The target is a gamma-butyrobetaine hydroxylase-like N-terminal domain-containing protein from Verrucomicrobiota.

Target sequence, possibly one domain of the protein: MQPSNIQVIGEELAIKWDDGGESFVRLAKLRKACPCAGCKGETDVMGNVYKGPERPYSPSSFQVHSLEFVGGYAVKPVWEDGHSTGLFAFDYLRAVADSPGDE

Starting nanobody, numbered sequentially like the target: QVQLQESGGGLVQPGGSLRLSCAASGSISSILLMGWYRQVPGKERELVATIYSNGYAAFADSARGRFTISRGNAKNTVYLQMNNLKPEDTAVYYCWSVFEDDESEPTWGQGTQVTVSS

This is the structural model for those sequences.
């Protein structure tokens, strides 16, 4: 499956999937799930132990400037703090959206 | 120029297992992610599984719980272990990967046929 539409609504990413499903993912959760090398040793998305050094996040780290669809396989958020290195392949994006504990 | 070569496809009975391999060769930048798509004749390719260079993996709903994906770092190789195969898993399986120097253009393998039939 793949997204047919993705929008930022308030503090969430709203995803419509081509199978008819819908997901809502908090932007903070999405940012903490970023799969890029720069993010991996720093934070726990949910259910992982948060033991890393203090992060240089700012309020703009959790605001999305734009979303880029990449190569037909992924979406790449461009964050307002300038971070743009996270490629969320669609199966990973779905897994993040479905993961528990993101209240 | 990078090339991807799949192997390990074949004919298997329902409930059986197969292990697909994909090896990357050539001189290239760092691999960002690798994975597997599959294509049933007359349908579009669908994503099956993805693994990032840091070991994060994800699966399509149809594969979750039955398939696992892993890397062989020394050989630029990815493996798809497919267990409890069903007739609906019959497809051509394509290895694919994305490299640091061109995120918008995945590299594709030639494909390997998997047939699950009684």
């Amino acid at each position: 499956m793949q997204p047919s539409n993705i929008q930022v609504i308030g503090e969430e990413l709203a995803i419509k999937w081509d199978d008819g499903g819908e997901s809502f993912v908090r932007l903070a959760k999405l940012r903490k799930a970023c799969p890029c090398a720069g993010c991996k040793g720093e934070t726990d998305v949910m259910g992982n132990v948060y033991k890393g050094p203090e992060r240089p996040y700012s309020p703009s780290s959790f605001q999305v400037h734009s979303l880029e669809f990449v190569g037909g396989y992924a979406v790449k958020p461009v964050w307002e703090d300038g971070h743009s290195t996270g490629l969320f392949a669609f199966d990973y994006l779905r897994a993040v959206a479905d993961s528990p504990g993101d209240e | 120029q990078v090339q991807l070569q799949e192997s390990g496809g074949g004919l298997v009975q329902p409930g059986g297992s197969l292990r697909l391999s994909c090896a990357a060769s050539g001189s290239i930048s760092s691999i960002l992610l690798m994975g597997w798509y599959r294509q049933v004749p007359g349908k579009e390719r669908e994503l099956v599984a993805t693994i990032y260079s840091n070991g994060y993996a994800a699966f399509a709903d149809s594969a979750r719980g039955r398939f696992t994906i892993s890397r062989g770092n020394a050989k630029n190789t990815v493996y798809l272990q497919m267990n409890n195969l069903k007739p609906e898993d019959t497809a051509v399986y394509y290895c694919w990967s994305v490299f640091e120097d061109d995120e918008s253009e995945p590299t594709w393998g030639q494909g390997t046929q998997v047939t699950v039939s009684s």

Every structure and outcome here is a computed prediction, and none has been confirmed by experiment.

The first step changes the nanobody's tyrosine 52 to leucine, glutamate 103 to valine and serine 104 to tyrosine. In CDR2, Tyr52 packs against target Pro35, Leu87 and Tyr92 and hydrogen-bonds to the backbone of Leu87 and Ala89. In CDR3, Glu103 forms a salt bridge with target Lys76, a backbone hydrogen bond with Tyr73 and a packing contact with Leu87, while Ser104 grazes Val70 and Gly71. The variant is expected to be a much weaker binder, so the starting design remains the current lead. No reliable pose emerges, perhaps because leucine and valine cannot replace the lost polar interactions.

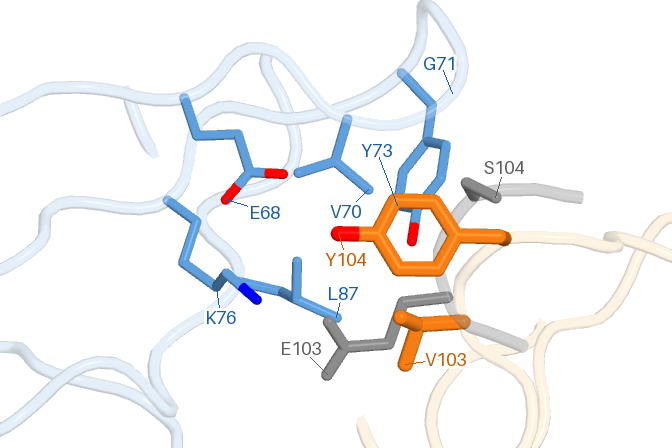
Glutamate 103 to valine and serine 104 to tyrosine, with old side chains gray, new ones orange and target residues, including Tyr73, Lys76 and Leu87, blue. Each close-up shows one of several predicted models, with close polar atoms joined by dashes; a bond that most other predictions lack is treated as absent in the text.

Next come phenylalanine 59 to asparagine and proline 106 to serine. Phe59 in CDR2 only brushes target Asp91, and Pro106 in CDR3 rests on target Tyr73. This design is expected to be a stronger binder and becomes the current lead. Neither new residue holds a steady contact, although the nanobody's Thr50 now packs against target Asp91. The gain may be indirect, and cannot be assigned to either change.

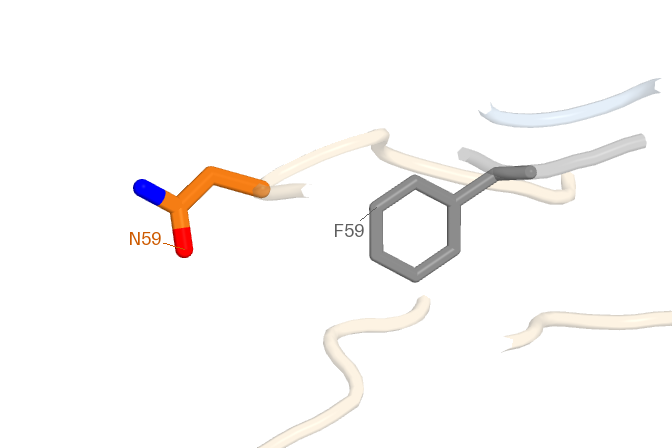
Phenylalanine 59 to asparagine, with no target residue near enough to draw.

Asparagine 54 to isoleucine alters a CDR2 residue that hydrogen-bonds to the backbone of target Pro35. Predicted binding is about the same, and the lead stays. Ile54 lightly touches target Pro35, Cys36, Ala37 and Gly41, suggesting that the hydrogen bond is dispensable.

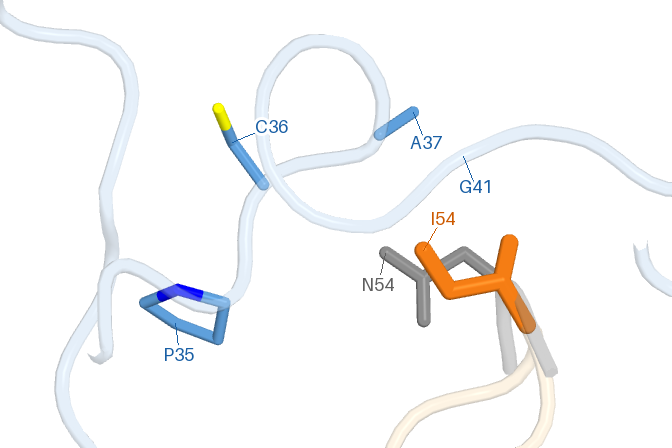
Asparagine 54 to isoleucine beside target Pro35, Cys36, Ala37 and Gly41.

The following step pairs threonine 50 to lysine with tyrosine 52 to serine. Thr50 in CDR2 packs against target Ala89 and Asp91 and hydrogen-bonds to Asp91, while Tyr52 lies against target Pro35, Leu87 and Tyr92. A much weaker binder is expected, and the pair is dropped. The complex has no dependable pose. Lysine could complement Asp91 in charge but may be too long here, and serine gives up the ring's packing surface.

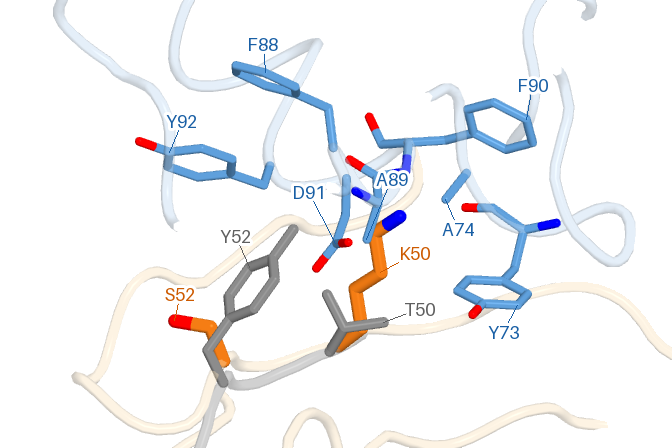
Threonine 50 to lysine and tyrosine 52 to serine near target Ala89, Asp91 and Tyr92.

Tyrosine 56 to phenylalanine, valine 98 to alanine and glutamate 103 to aspartate each trim a side chain. Tyr56 in CDR2 packs against target Lys40 and Tyr92 and hydrogen-bonds to the latter. Val98 in CDR3 leans on target Tyr73, and Glu103 pairs with Lys76. The result is expected to be a far weaker binder and is set aside. Without a credible pose the cause is uncertain, but aspartate may fall short of Lys76 and alanine would cover less of Tyr73.

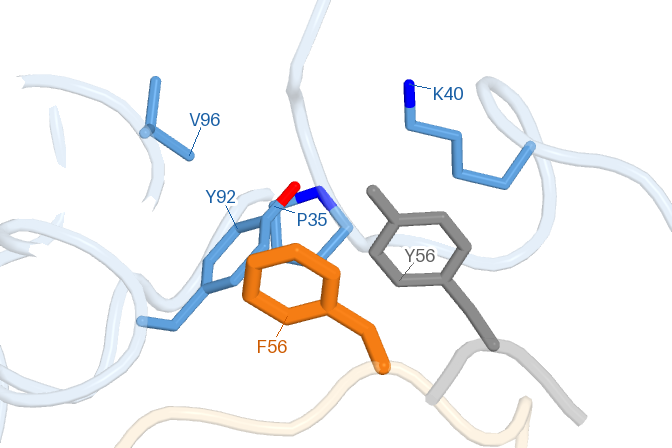
Tyrosine 56 to phenylalanine near target Pro35, Lys40 and Tyr92.

Glycine 55 to alanine adds a methyl group to a CDR2 residue that skims target Thr43. The expectation is a stronger binder, and this becomes the current lead. Ala55 has no lasting contact, and the nanobody's Tyr56 and Ala58 lose their packing against target Lys40 and Tyr92, respectively. Contacts do not explain the gain, though alanine may restrict the loop to a useful shape.

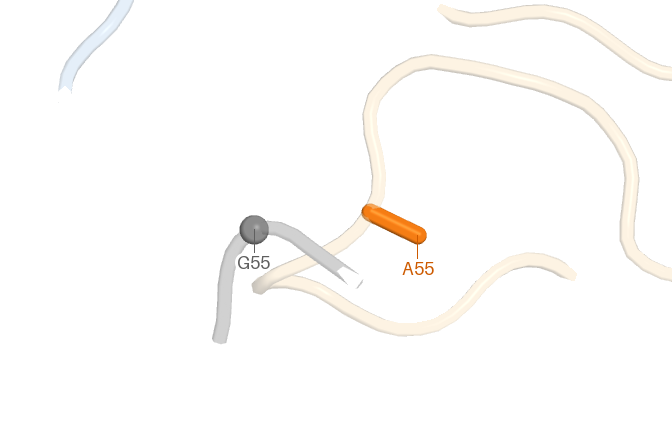
Glycine 55 to alanine, with no target residue within drawing range.

Asparagine 59 to phenylalanine is now combined with valine 98 to isoleucine and glutamate 103 to leucine. In the current lead, Asn59 packs against target Tyr92, Val98 against Tyr73, and Glu103 still pairs with Lys76. This variant is expected to be a much weaker binder and is not kept. Its placement on the target is uncertain. Losing the salt bridge is a plausible cause, as is added bulk at the other positions.

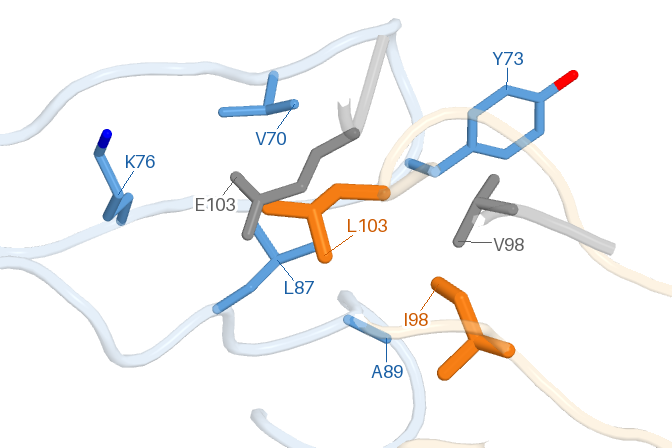
Valine 98 to isoleucine and glutamate 103 to leucine near target Tyr73, Lys76 and Leu87.

Another step makes leucine 33 to proline, asparagine 54 to histidine and asparagine 59 to arginine. Leu33 in CDR1 sits against target Tyr73, Asn54 hydrogen-bonds to target Pro35 and Thr43, and Asn59 touches target Tyr92. The expected result is a far weaker binder, leaving the lead in place. No convincing pose is found. Proline could distort the backbone and remove leucine's packing, though the other changes may contribute.

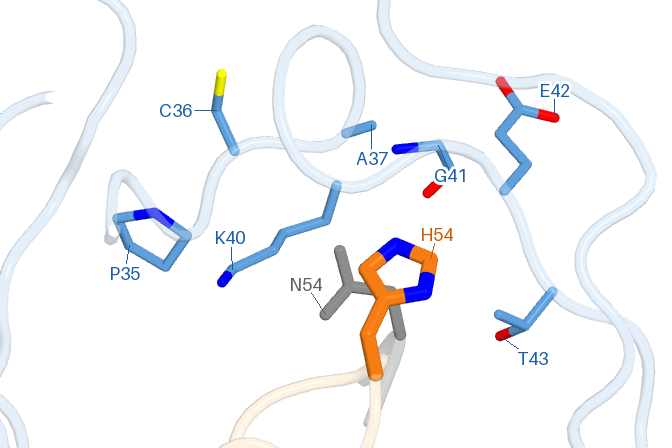
Asparagine 54 to histidine near target Pro35, Lys40 and Thr43.

Asparagine 59 to phenylalanine and glutamate 103 to leucine return with Val98 left alone, replacing the residues that meet target Tyr92 and Lys76. Again the design is expected to be a much weaker binder and is discarded. It also lacks a reliable pose, so the earlier loss did not require Ile98. Either remaining change could be responsible.

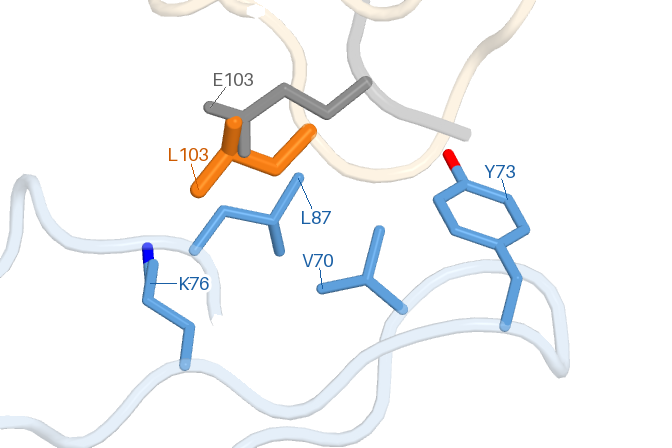
Glutamate 103 to leucine beside target Val70, Tyr73, Lys76 and Leu87.

Then come asparagine 59 to lysine, tryptophan 96 to methionine and serine 106 to leucine. Asn59 contacts target Tyr92, Trp96 in CDR3 packs against target Tyr73, and Ser106 has no steady partner. Together they are expected to make a stronger binder, and all enter the current lead. Lys59 makes no steady contact and Met96 only grazes Tyr73, but Leu106 packs against target Gly71 and Tyr73. The nanobody's Leu32 and Leu47 also gain packing on target Leu87 and Phe90, respectively. Better nonpolar packing may explain the gain, although no change is tested alone.

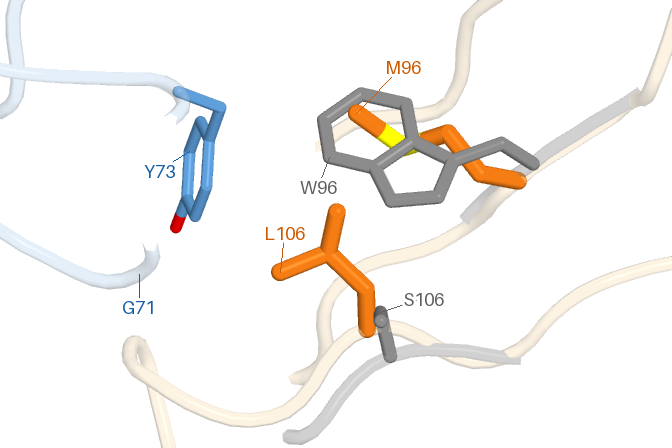
Tryptophan 96 to methionine and serine 106 to leucine beside target Gly71 and Tyr73.

Leucine 33 to phenylalanine, threonine 50 to histidine and tyrosine 52 to phenylalanine follow. Leu33 touches target Tyr73, Thr50 hydrogen-bonds to Asp91, and Tyr52 to the backbone of Leu87 and Ala89. This combination is expected to be a far weaker binder and goes no further. It yields no trustworthy pose. Rings may crowd positions 33 and 50, and Phe52 lacks tyrosine's hydrogen-bonding hydroxyl.

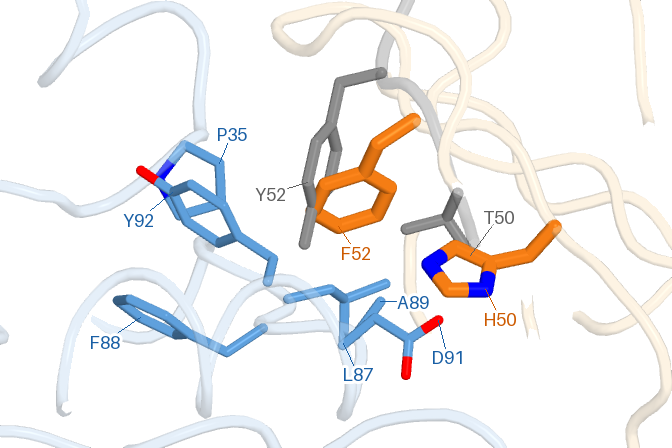
Threonine 50 to histidine and tyrosine 52 to phenylalanine near target Leu87, Ala89, Asp91 and Tyr92.

Leucine 106 to isoleucine moves the branch point of a side chain lying against target Gly71 and Tyr73. The design is expected to bind about equally well, so Leu106 stays. Ile106 keeps Tyr73 but loses Gly71, which suggests that the Gly71 contact adds little.

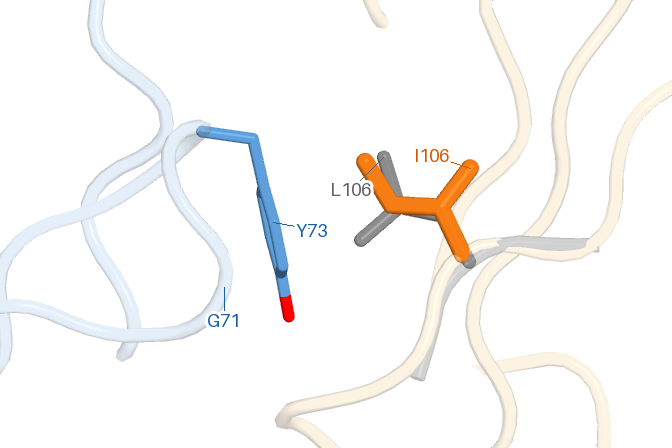
Leucine 106 to isoleucine beside target Gly71 and Tyr73.

Leucine 106 to isoleucine is then joined by tyrosine 52 to histidine and tyrosine 56 to valine. Leu106 and Tyr52 hold their usual contacts, while Tyr56 now only skims target Thr43, Asp44 and Val45. A weaker binder is expected, and the lead is unchanged. His52 retains target Pro35, Tyr92 and the hydrogen bond to Leu87, but loses the Leu87 packing and the bond to Ala89. Val56 has no steady contact, Ile106 keeps Tyr73, and the nanobody's Asn54 gains packing on target Lys40. Since Ile106 alone is neutral and Tyr56 is peripheral, the smaller ring at 52 is the likeliest cause.

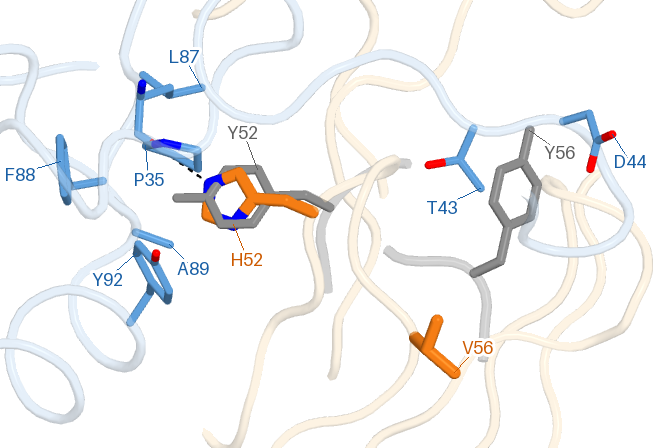
Tyrosine 52 to histidine and tyrosine 56 to valine near target Pro35, Thr43, Leu87, Ala89 and Tyr92.

Tyrosine 56 to glutamate and serine 104 to arginine place charges where the old residues only brush the target, at Thr43 to Val45 and at Val70 and Gly71, respectively. Expected binding hardly moves, and neither is adopted. Glu56 finds no stable partner, while Arg104 forms a salt bridge with target Glu68. An ion pair at the rim may gain little because water competes for both charges.

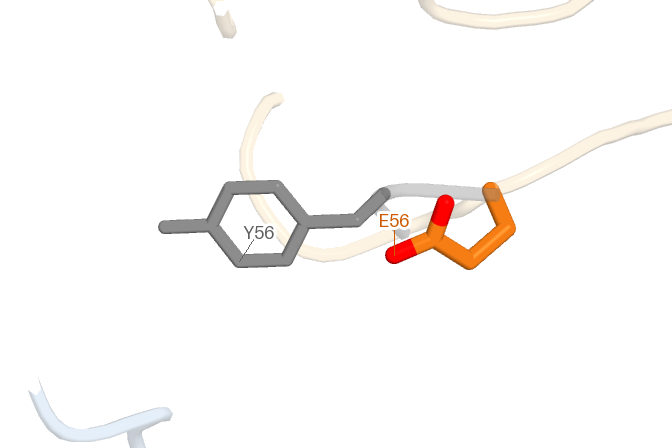
Tyrosine 56 to glutamate, with no target residue close enough to show.

Threonine 50 to tyrosine, valine 98 to tyrosine and leucine 106 to phenylalanine all introduce aromatic rings. Thr50 fits against target Ala89 and Asp91, and the other two against Tyr73. The variant is expected to be a much weaker binder and is left behind. No pose is well supported, possibly because these sites lack room for rings.

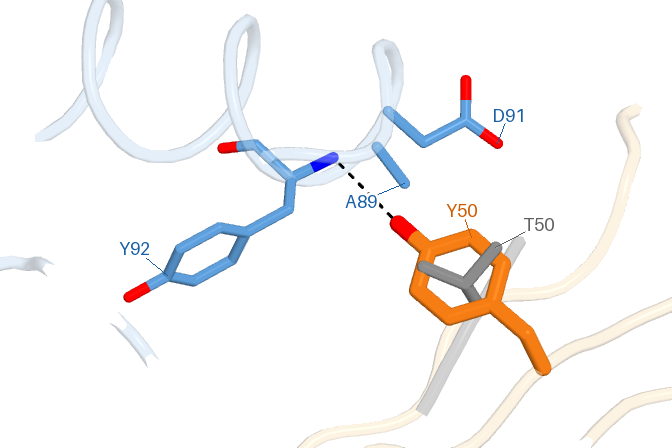
Threonine 50 to tyrosine near target Ala89, Asp91 and Tyr92.

Isoleucine 31 to alanine and leucine 32 to glutamate, both in CDR1, accompany glutamate 103 to leucine. Ile31 has no steady contact, Leu32 packs against target Leu87, and Glu103 meets Tyr73, Lys76 and Leu87. This one is expected to be a weaker binder, so the lead holds. Ala31 stays out of contact, and Glu32 only grazes Leu87, a nonpolar partner ill suited to its charge. Leu103 keeps the backbone hydrogen bond and Leu87 packing but loses the salt bridge. Both losses probably count.

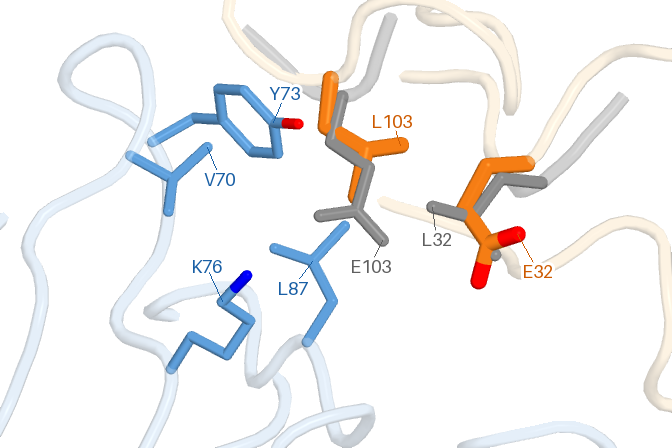
Leucine 32 to glutamate and glutamate 103 to leucine near target Tyr73, Lys76 and Leu87.

Leucine 33 to valine comes with asparagine 54 to glutamine and leucine 106 to phenylalanine. Both leucines pack against target Tyr73, and Asn54 hydrogen-bonds to the Pro35 backbone. The outcome is expected to be a far weaker binder, and nothing is retained. Gln54 keeps its bond and Phe106 still meets Tyr73, but Val33 loses Tyr73 and only brushes target Leu87. The nanobody's Leu32 loses target Leu87, and its Leu47 loses Phe90 and a backbone hydrogen bond with Met1. A shorter residue at 33 or a bulkier one at 106 may shift the whole interface.

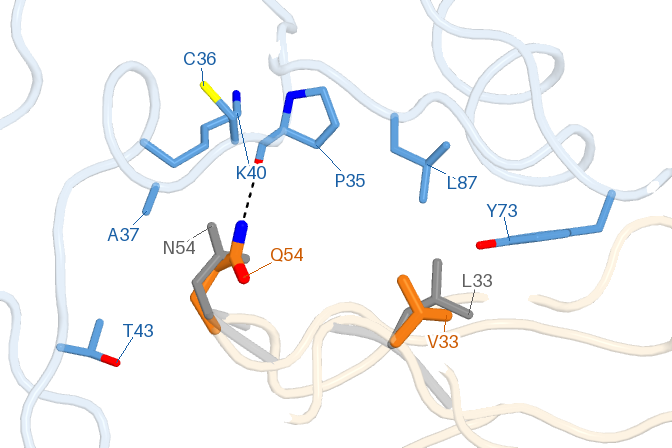
Leucine 33 to valine and asparagine 54 to glutamine near target Pro35, Tyr73 and Leu87.

Glutamate 103 to leucine is paired with leucine 106 to proline, altering the partner of target Lys76 and the residue covering Gly71 and Tyr73. A much weaker binder is expected, and the lead stands. Leu103 retains only its backbone hydrogen bond to Tyr73. Pro106 still touches Tyr73, but the nanobody's Leu33 no longer does. The missing salt bridge and looser packing probably compound each other.

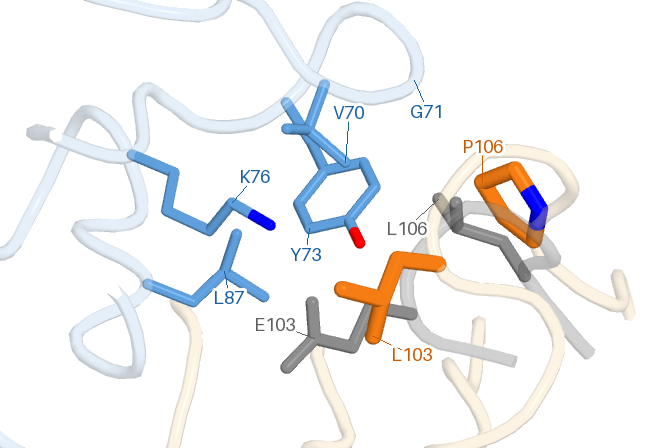
Glutamate 103 to leucine and leucine 106 to proline near target Gly71, Tyr73, Lys76 and Leu87.

Asparagine 54 to glycine and tyrosine 56 to asparagine replace residues that hydrogen-bond to target Pro35 and skim Thr43 to Val45, respectively. The design is expected to be neither a stronger nor a weaker binder, and is not adopted. Neither new residue holds a steady contact, again suggesting that these side chains contribute little in the current lead.

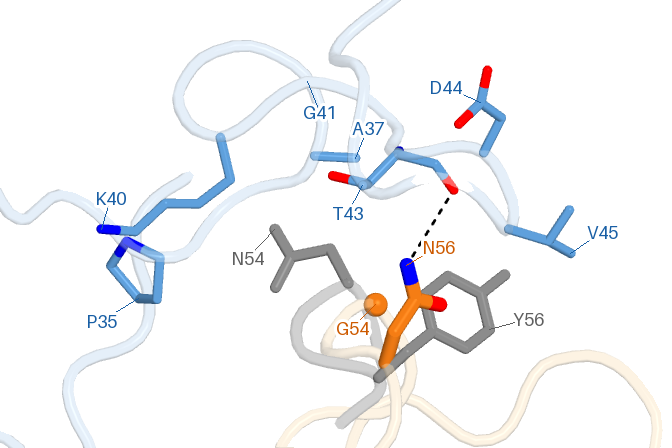
Asparagine 54 to glycine and tyrosine 56 to asparagine near target Pro35, Lys40 and Thr43.

The best design overall carries glycine 55 to alanine, phenylalanine 59 to lysine, tryptophan 96 to methionine and proline 106 to leucine. It is expected to be a much stronger binder than the start, with moderate confidence in the predicted interface.

Its sequence is: QVQLQESGGGLVQPGGSLRLSCAASGSISSILLMGWYRQVPGKERELVATIYSNAYAAKADSARGRFTISRGNAKNTVYLQMNNLKPEDTAVYYCMSVFEDDESELTWGQGTQVTVSS

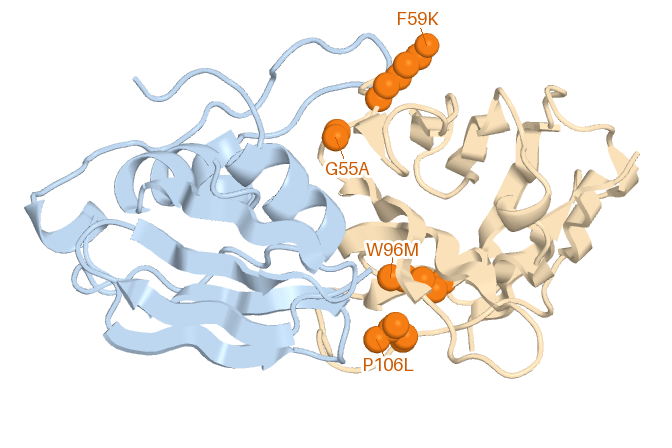
The whole final complex, with the target pale blue, the nanobody pale orange and side chains that differ from the start as orange spheres.

Against this target, the predictions favor a compact hydrogen-bonding threonine at nanobody position 50 for target Asp91, and a tyrosine at 52 that packs against Pro35, Leu87 and Tyr92 while bonding to the target backbone. They favor glutamate at 103 for target Lys76, and aliphatic side chains around target Tyr73: leucine at 33, valine at 98 and leucine or isoleucine at 106. The nanobody's Leu32 and framework Leu47 complete the interface at target Leu87, Phe90 and Asp91. Alanine is preferred to glycine at 55, while 54, 56 and 104 tolerate some variety.

The predictions argue against bulky residues at 50, replacing Tyr52 or Glu103, a charge at 32, and new rings at 33, 98 or 106. These warnings come from combined changes, so the share of each position remains an inference.